User: How does this nanobody sit on its target, a MoaD/ThiS family protein from a Candidatus Bathyarchaeota archaeon?

Target: MEIKVRYFTTLRELAQCVEEEFKLEDDICLEDLIEIIVSKYGDEARRYLYTDENQRIIDPSVRFLINGKDSKVIQGLKTKLKDGDTIAIIPPIGGG

Starting nanobody: QVQLVESGGGLVQAGGSLRLSCAASGSISDIFVMGWYRQAPGKERELVAAIFIGGYELYADSVKGRFTISRDNAKNTVYLQMNSLKPEDTAVYYCNFATREGGRGGNPDGDYWGKGTPVTVSS

A model of the two together, with the target as the first chain:
Amino acid sequence: MEIKVRYFTTLRELAQCVEEEFKLEDDICLEDLIEIIVSKYGDEARRYLYTDENQRIIDPSVRFLINGKDSKVIQGLKTKLKDGDTIAIIPPIGGG
Amino acid sequence: QVQLVESGGGLVQAGGSLRLSCAASGSISDIFVMGWYRQAPGKERELVAAIFIGGYELYADSVKGRFTISRDNAKNTVYLQMNSLKPEDTAVYYCNFATREGGRGGNPDGDYWGKGTPVTVSS
Repeated sequence: MEIKVRYFTTLRELAQCVEEEFKLEDDICLEDLIEIIVSKYGDEARRYLYTDENQRIIDPSVRFLINGKDSKVIQGLKTKLKDGDTIAIIPPIGGG
Repeated sequence: QVQLVESGGGLVQAGGSLRLSCAASGSISDIFVMGWYRQAPGKERELVAAIFIGGYELYADSVKGRFTISRDNAKNTVYLQMNSLKPEDTAVYYCNFATREGGRGGNPDGDYWGKGTPVTVSS
């Protein structure tokens, strides 16, 4: 399956792109994709998306939109990804 | 009790090729990522290549285009094909498997390492 990820602010700078395409096998969820992304871009990306870099807990103030819908109204981080999905990673408002 | 066993290391001339293999001695469920790290004398261990659940491959810049990672999920085995080897690739190569619960910041019981296989590239 092909997944597009759109980056904003710090993640856009770390990735050096606005949008990135991932070619993945089926049967992965949003949480899996987030871990792939932080592994690719390193500790700064991990600190940006996780509340505690040692706990692997994704910051609940970061919003993940799947095709424009907030993932929390689907199945949250366990939402299974589908071919052609676009994921937007929206940082918290107010710098925190 | 489960151990990762590397094979395929050795001495090779610059420009040559080696194929590393790594397999678990027992069952490991829910593997999220399989990878290869290397450590040269006096240097820190660095990521060489990883293959994630879903098949995403990640490479260090220094090996892109020369090394290829692959896996056999049915056998919990990961491979590293190393082509166009350079003396700078000389290191001990370590295999790493991590489950979804293991790895960086996770449960240490889900993070498995091999003992390493030396690779020497002569000029």

Reply: The structures and binding effects here are all computed, and none is measured. Numbering runs sequentially along each chain.

The binder's CDR2 covers a partly hydrophobic patch. Its Tyr56 lies against target Phe22, Leu24, Ile36 and Lys40, hydrogen bonding to the lysine, while Phe52 meets target Ile36 and Ser39. Binder Gly54 and framework Arg71 engage target Glu25, and CDR1's Phe32 rests on target Asp32 and Glu35. In CDR3, Arg100 and Arg104 form salt bridges with target Asp32 and Asp43, respectively.

User: What does F32Y/R104Y do?

Reply: It is a poorer predicted binder than the start, which remains the incumbent. Binder Tyr32 keeps target Glu35 but leaves Asp32. Tyr104 gives up the salt bridge to target Asp43, instead lying against Glu31 and Glu35 and hydrogen bonding to Asp32. Binder Tyr56 also loses its hydrogen bond, so the new contacts apparently fail to repay the old.

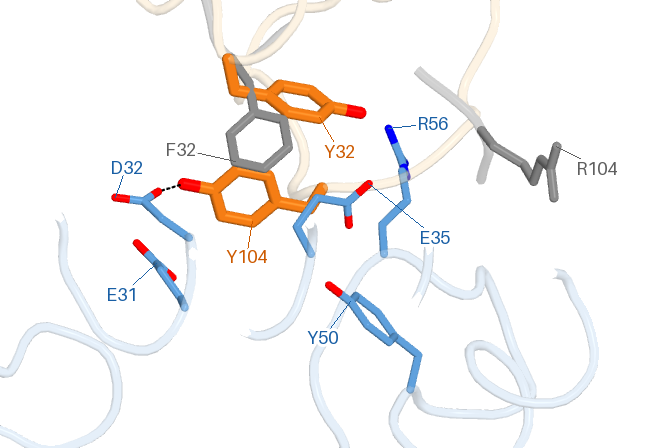
F32Y/R104Y near target Glu31, Asp32 and Glu35, with old side chains gray, new ones orange and target residues blue. Only one of the repeated predictions is pictured each time, with dashes for its possible hydrogen bonds; the text goes by what most predictions agree on, which may be fewer bonds.

User: What about G54R/L58I in CDR2?

Reply: This is a large predicted loss, with no reliable placement on the target. Binder Gly54 makes a backbone hydrogen bond with target Glu25, and Leu58 rests on target Lys40. A side chain at 54 may crowd that close approach, though the substitutions cannot be separated.

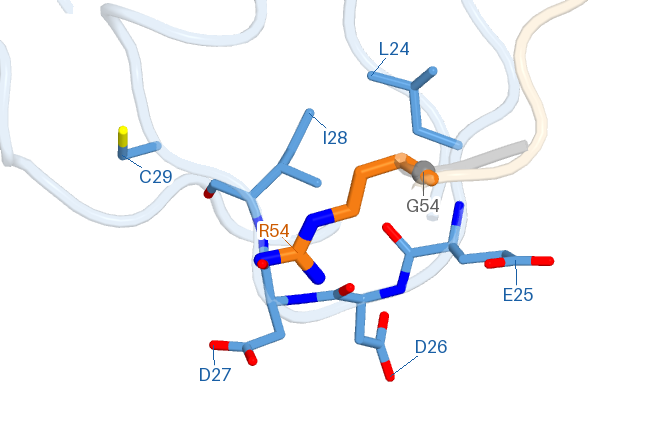
G54R overlaid on the incumbent's pose, near target Leu24, Glu25 and Ile28.

User: How does A98L/R104H fare in CDR3?

Reply: It comes out far behind in the prediction, and its pose is uncertain. Binder Ala98 has no stable target contact, so leucine might disturb the loop itself. Mostly neutral histidine is unlikely to reproduce Arg104's salt bridge to target Asp43.

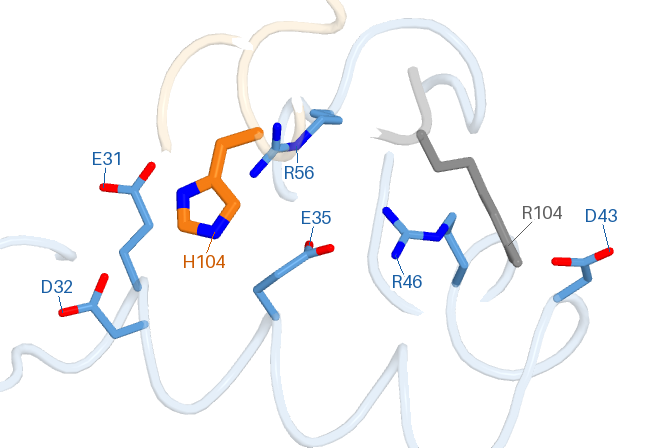
R104H overlaid on the incumbent's pose, near target Asp43, Arg46 and Arg56.

User: And I53P/R104G?

Reply: This variant is far inferior by the score and has no dependable pose. Proline may distort CDR2 where Ile53 meets target Asp32, while glycine removes the side chain that reaches target Asp43 and Arg46.

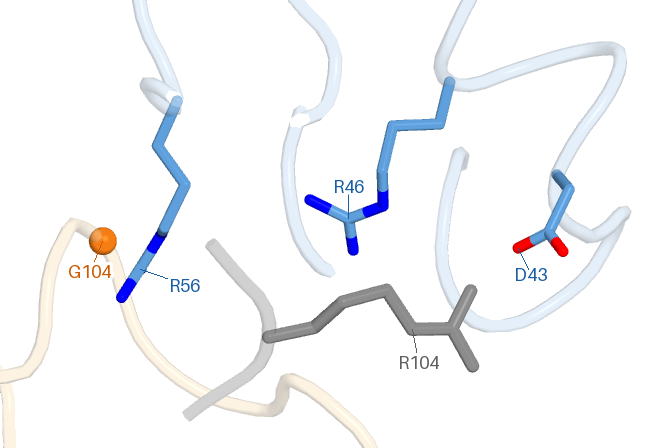
R104G overlaid on the incumbent's pose, with target Asp43, Arg46 and Arg56.

User: What happens with G54R/R104Q?

Reply: The pair is predicted to be severely damaging, leaving the binding mode unresolved. Glutamine lacks the charge that pairs with target Asp43. Binder Arg54 might seem suited to acidic target Glu25, but the existing bond there runs between backbones and may leave little room.

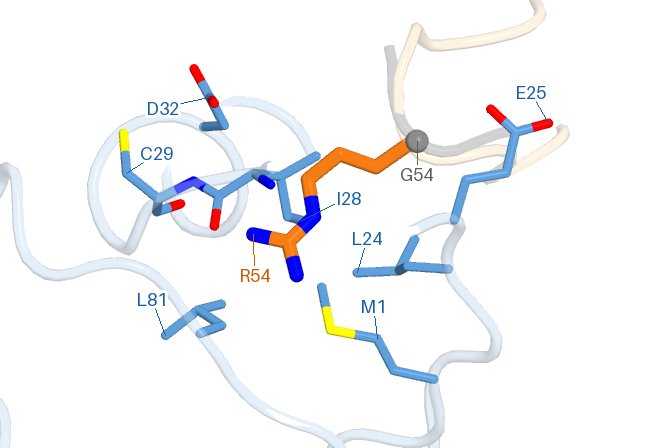
G54R overlaid on the incumbent's pose, near target Glu25, Ile28 and Asp32.

User: How does G54I/L58K compare?

Reply: It is a much poorer predicted binder, with no trustworthy pose. Branched isoleucine could obstruct the backbone bond to target Glu25, and binder Lys58 would bring a like charge toward target Lys40. Both charged and hydrophobic replacements of Gly54 accompany large losses, suggesting a need for glycine's size or flexibility.

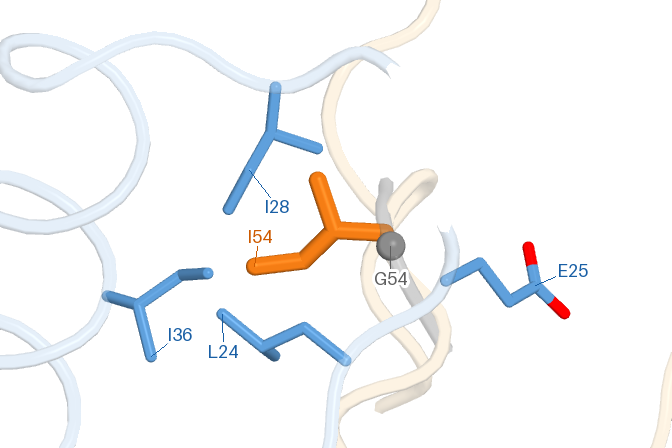
G54I overlaid on the incumbent's pose, near target Leu24, Glu25, Ile28 and Ile36.

User: What about G55K/G105L?

Reply: It is predicted to be tolerated, about level with the incumbent, which stays. Both binder glycines only graze the target. Lys55 now rests against target Glu25, while Leu105 brushes Glu35. Binder Ile53 and Leu58 gain contact with target Ile28 and Ser39, but Arg71's salt bridge and Tyr56's hydrogen bond disappear, so the changes may cancel.

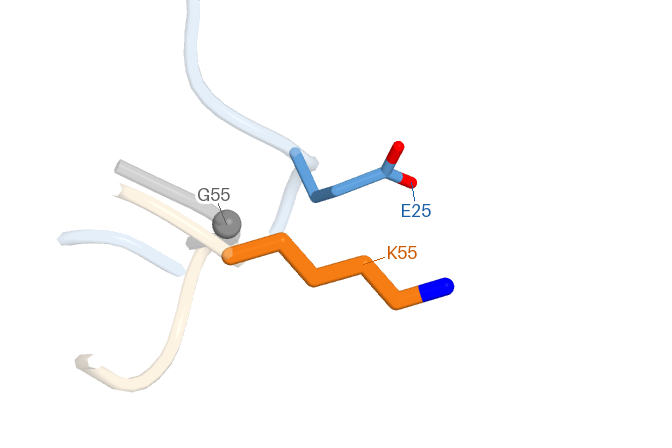
G55K beside target Glu25.

User: What comes of R100N/E101N?

Reply: A large predicted loss follows, and no clear pose emerges. Binder Arg100 pairs with target Asp32 and makes a backbone hydrogen bond to target Arg56, which Glu101 merely skims. Short, neutral asparagine cannot supply the salt bridge, a plausible cause.

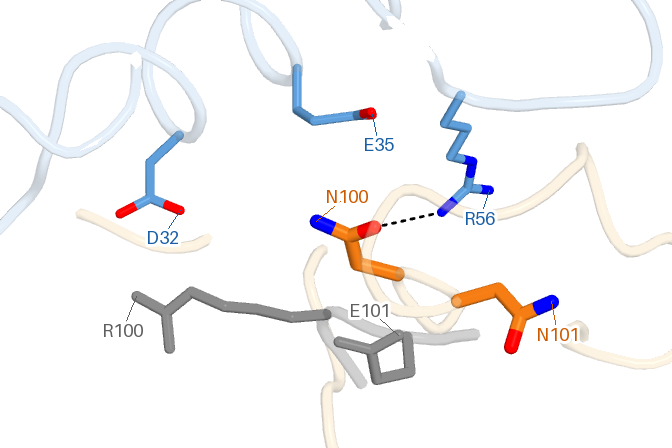
R100N/E101N with target Asp32, Glu35 and Arg56.

User: And T99V/R100S?

Reply: It falls far behind in the prediction, without a settled pose. Valine is about the size of binder Thr99, which hardly contacts target Arg56. Serine is the bigger change, again removing the positive partner of target Asp32.

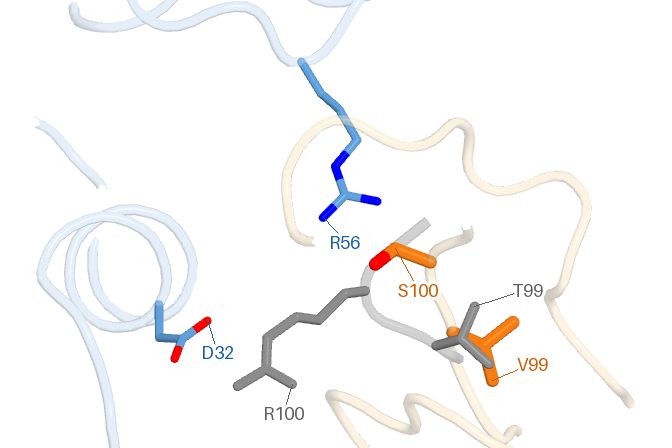
T99V/R100S overlaid on the incumbent's pose, with target Asp32 and Arg56.

User: How does F32W/E101L do?

Reply: It is inferior by the score, and its placement is unreliable. Tryptophan may be too bulky where binder Phe32 meets target Asp32 and Glu35. Leucine also removes a negative charge near target Arg56, although that contact is marginal.

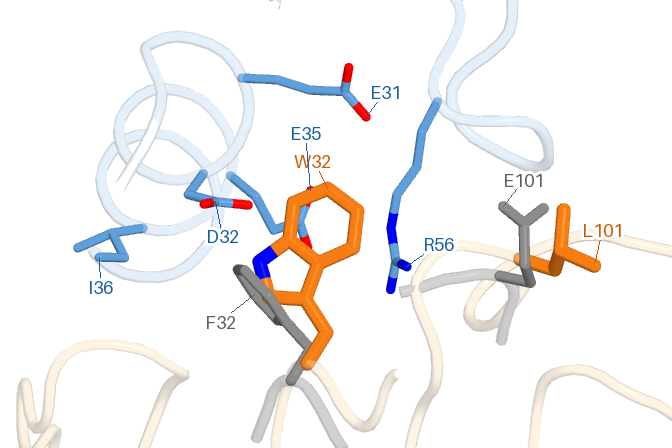
F32W/E101L with target Asp32, Glu35, Ile36 and Arg56.

User: What about F32P/G103A?

Reply: The prediction marks it as severely damaging and offers no firm pose. Proline removes the binder ring lying on target Asp32 and Glu35 and may reshape CDR1. Binder Gly103 only skims target Arg56, so contacts say little about alanine's share.

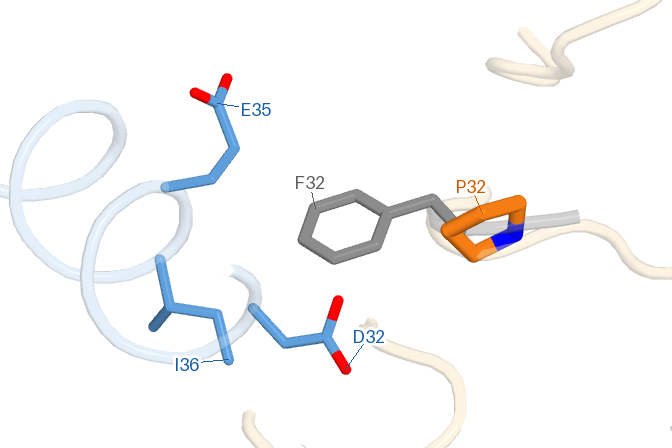
F32P overlaid on the incumbent's pose, near target Asp32, Glu35 and Ile36.

User: And G102Q/G106Q?

Reply: This is a far poorer predicted binder whose pose stays undefined. Binder Gly102 has a backbone hydrogen bond with target Arg56, while Gly106 has no lasting contact. Glutamine retains the backbone groups, so the cause may be an altered loop shape.

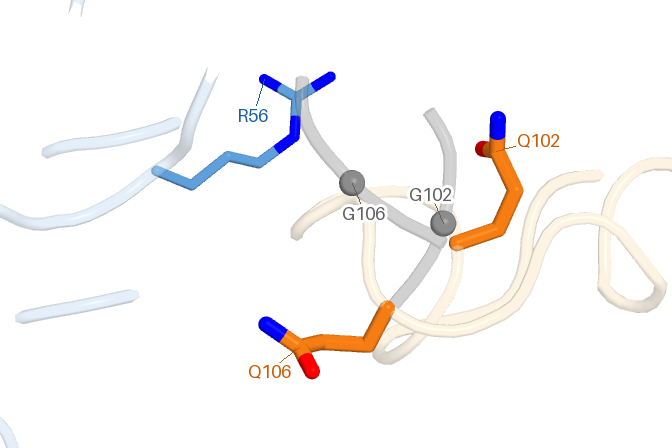
G102Q/G106Q with target Arg56.

User: What does F32Y/Y56A do?

Reply: It brings a large predicted loss, with no credible pose. Alanine removes the binder ring covering target Phe22, Leu24, Ile36 and Lys40, along with its hydrogen bond. That seems the likelier cause, although F32Y, which adds a hydroxyl near target Asp32 and Glu35, also appears in an earlier loss.

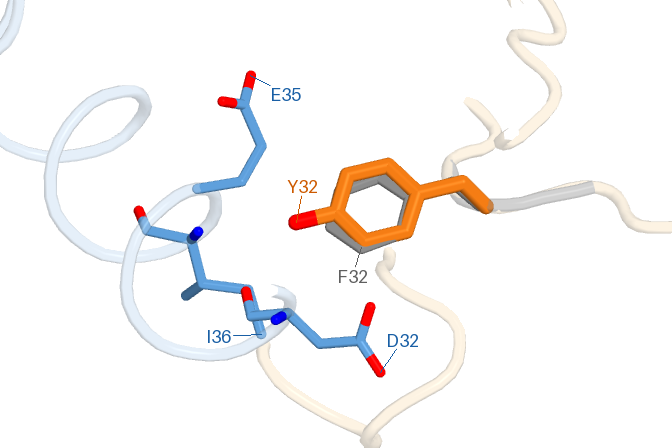
F32Y overlaid on the incumbent's pose, near target Asp32, Glu35 and Ile36.

User: How about R100Y/R104S?

Reply: The variant is far inferior by the score, and the binder cannot be placed reliably. Both CDR3 arginines go, with their salt bridges to target Asp32 and Asp43. Neutral hydroxyls probably complement this acidic surface less well.

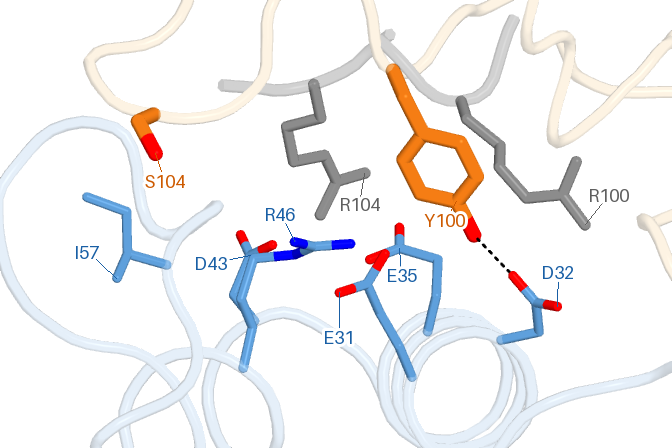
R100Y/R104S with target Asp32, Glu35, Asp43 and Arg46.

User: What happens with V33S/G105R?

Reply: It comes out ahead in the prediction and becomes the incumbent. Binder Gly105 only brushes target Asn54, Gln55 and Arg56, whereas Arg105 forms a salt bridge with target Asp43. Binder Arg104 now lies against target Arg56, and Arg100 loses its backbone bond there. The added charge plausibly helps, but CDR1's Ser33, which like valine has no steady target contact, could contribute indirectly.

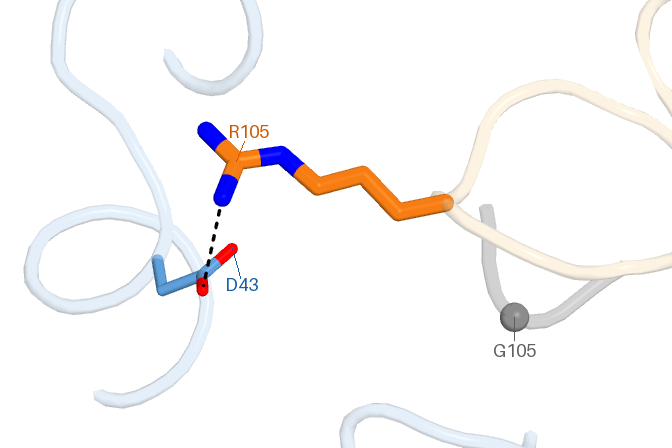
G105R beside target Asp43, with the old binder overlaid on the new pose.

User: And G103R/R104I on that background?

Reply: This is a predicted gain, and the variant takes over as incumbent. Where binder Gly103 skims target Glu35 and Arg46, Arg103 lies along Glu35 and forms a salt bridge with it. It also hydrogen bonds to target Ser39 and, through backbone, to Arg56. Binder Ile104 rests on target Glu31 and Glu35, while Arg104 lay against Arg56.

These contacts apparently outweigh the like charges now close together, binder Arg103 near target Arg46 and Arg105 near target Lys78. Arginine at 104 is thus replaceable here, perhaps because its neighbors now supply the charge.

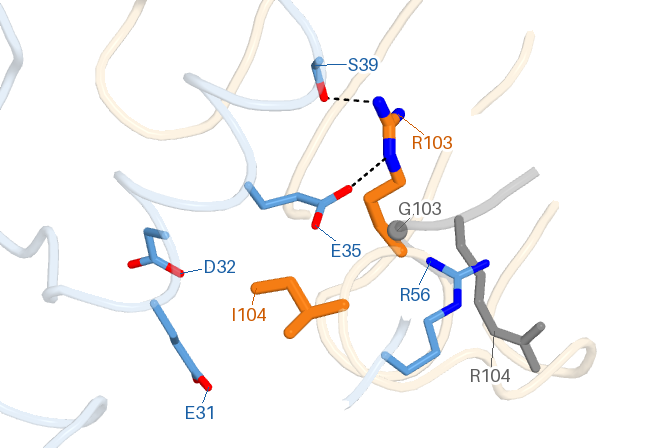
G103R/R104I near target Glu31, Glu35, Ser39 and Arg56, with the old binder overlaid on the new pose.

User: How does Y56K/R100Y compare with that design?

Reply: It is predicted to be severely damaging, with no convincing pose. Lysine replaces the binder ring on target Phe22 and Ile36 and brings positive charge toward target Lys40. Tyr100 also forfeits the salt bridge to target Asp32, so either substitution could be responsible.

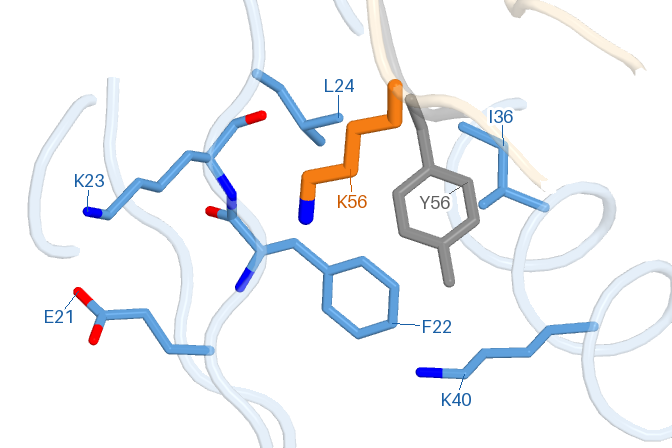
Y56K overlaid on the incumbent's pose, near target Phe22, Ile36 and Lys40.

User: What about R100G/G106Y?

Reply: It trails the incumbent by a wide margin in the prediction. Binder Gly100 makes no steady contact where arginine paired with target Asp32, and Tyr106 only trades a glancing touch on target Arg56 for one on Arg46. Binder Leu58 also leaves target Ser39, and Ile104 leaves Glu31, suggesting that the loosening spreads.

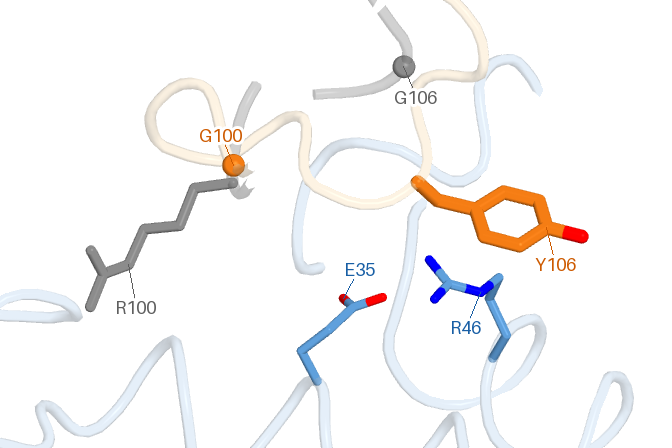
R100G/G106Y near target Glu35 and Arg46, with the old binder overlaid on the new pose.

User: Which design is best overall?

Reply: The one carrying V33S/G103R/R104I/G105R is a far better predicted binder than the start, though its modelled interface is only moderately confident.

Final nanobody: QVQLVESGGGLVQAGGSLRLSCAASGSISDIFSMGWYRQAPGKERELVAAIFIGGYELYADSVKGRFTISRDNAKNTVYLQMNSLKPEDTAVYYCNFATREGRIRGNPDGDYWGKGTPVTVSS

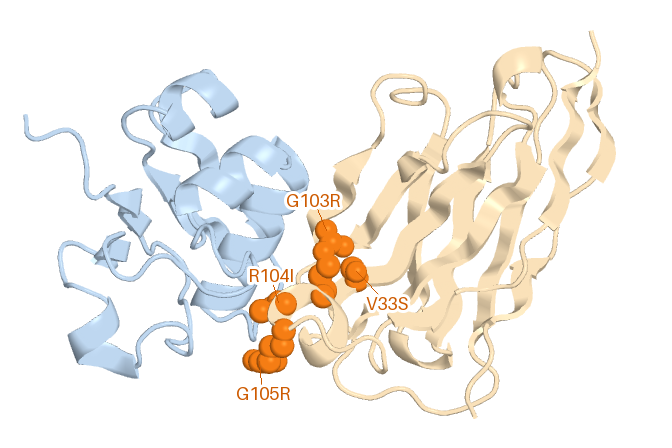
The whole final complex, with the target pale blue, the binder pale orange and the side chains changed by V33S/G103R/R104I/G105R as orange spheres.

User: What does this target want from a binder?

Reply: The predictions favor positive CDR3 side chains facing its acidic helix. In the final model, binder Arg100 pairs with target Asp32, Arg103 with Glu35 and Arg105 with Glu31, while Ile104 lies against the two glutamates.

They also favor aromatic cover beside those charges, with binder Tyr56 over target Phe22, Ile36 and Lys40, Phe52 on Ile36 and Ser39, and Phe32 on Asp32 and Glu35. Binder Ile53 and Leu58 add nonpolar contact, and Gly54 and Arg71 hold target Glu25.

The predictions disfavor removing the binder's charge at 100, adding bulk at 54, losing the ring at 56, replacing Phe32, or putting proline at 32 or 53. Dropping Arg104 accompanies a gain only with isoleucine flanked by arginines. Because every variant changes two positions, each of these single-residue preferences remains an inference.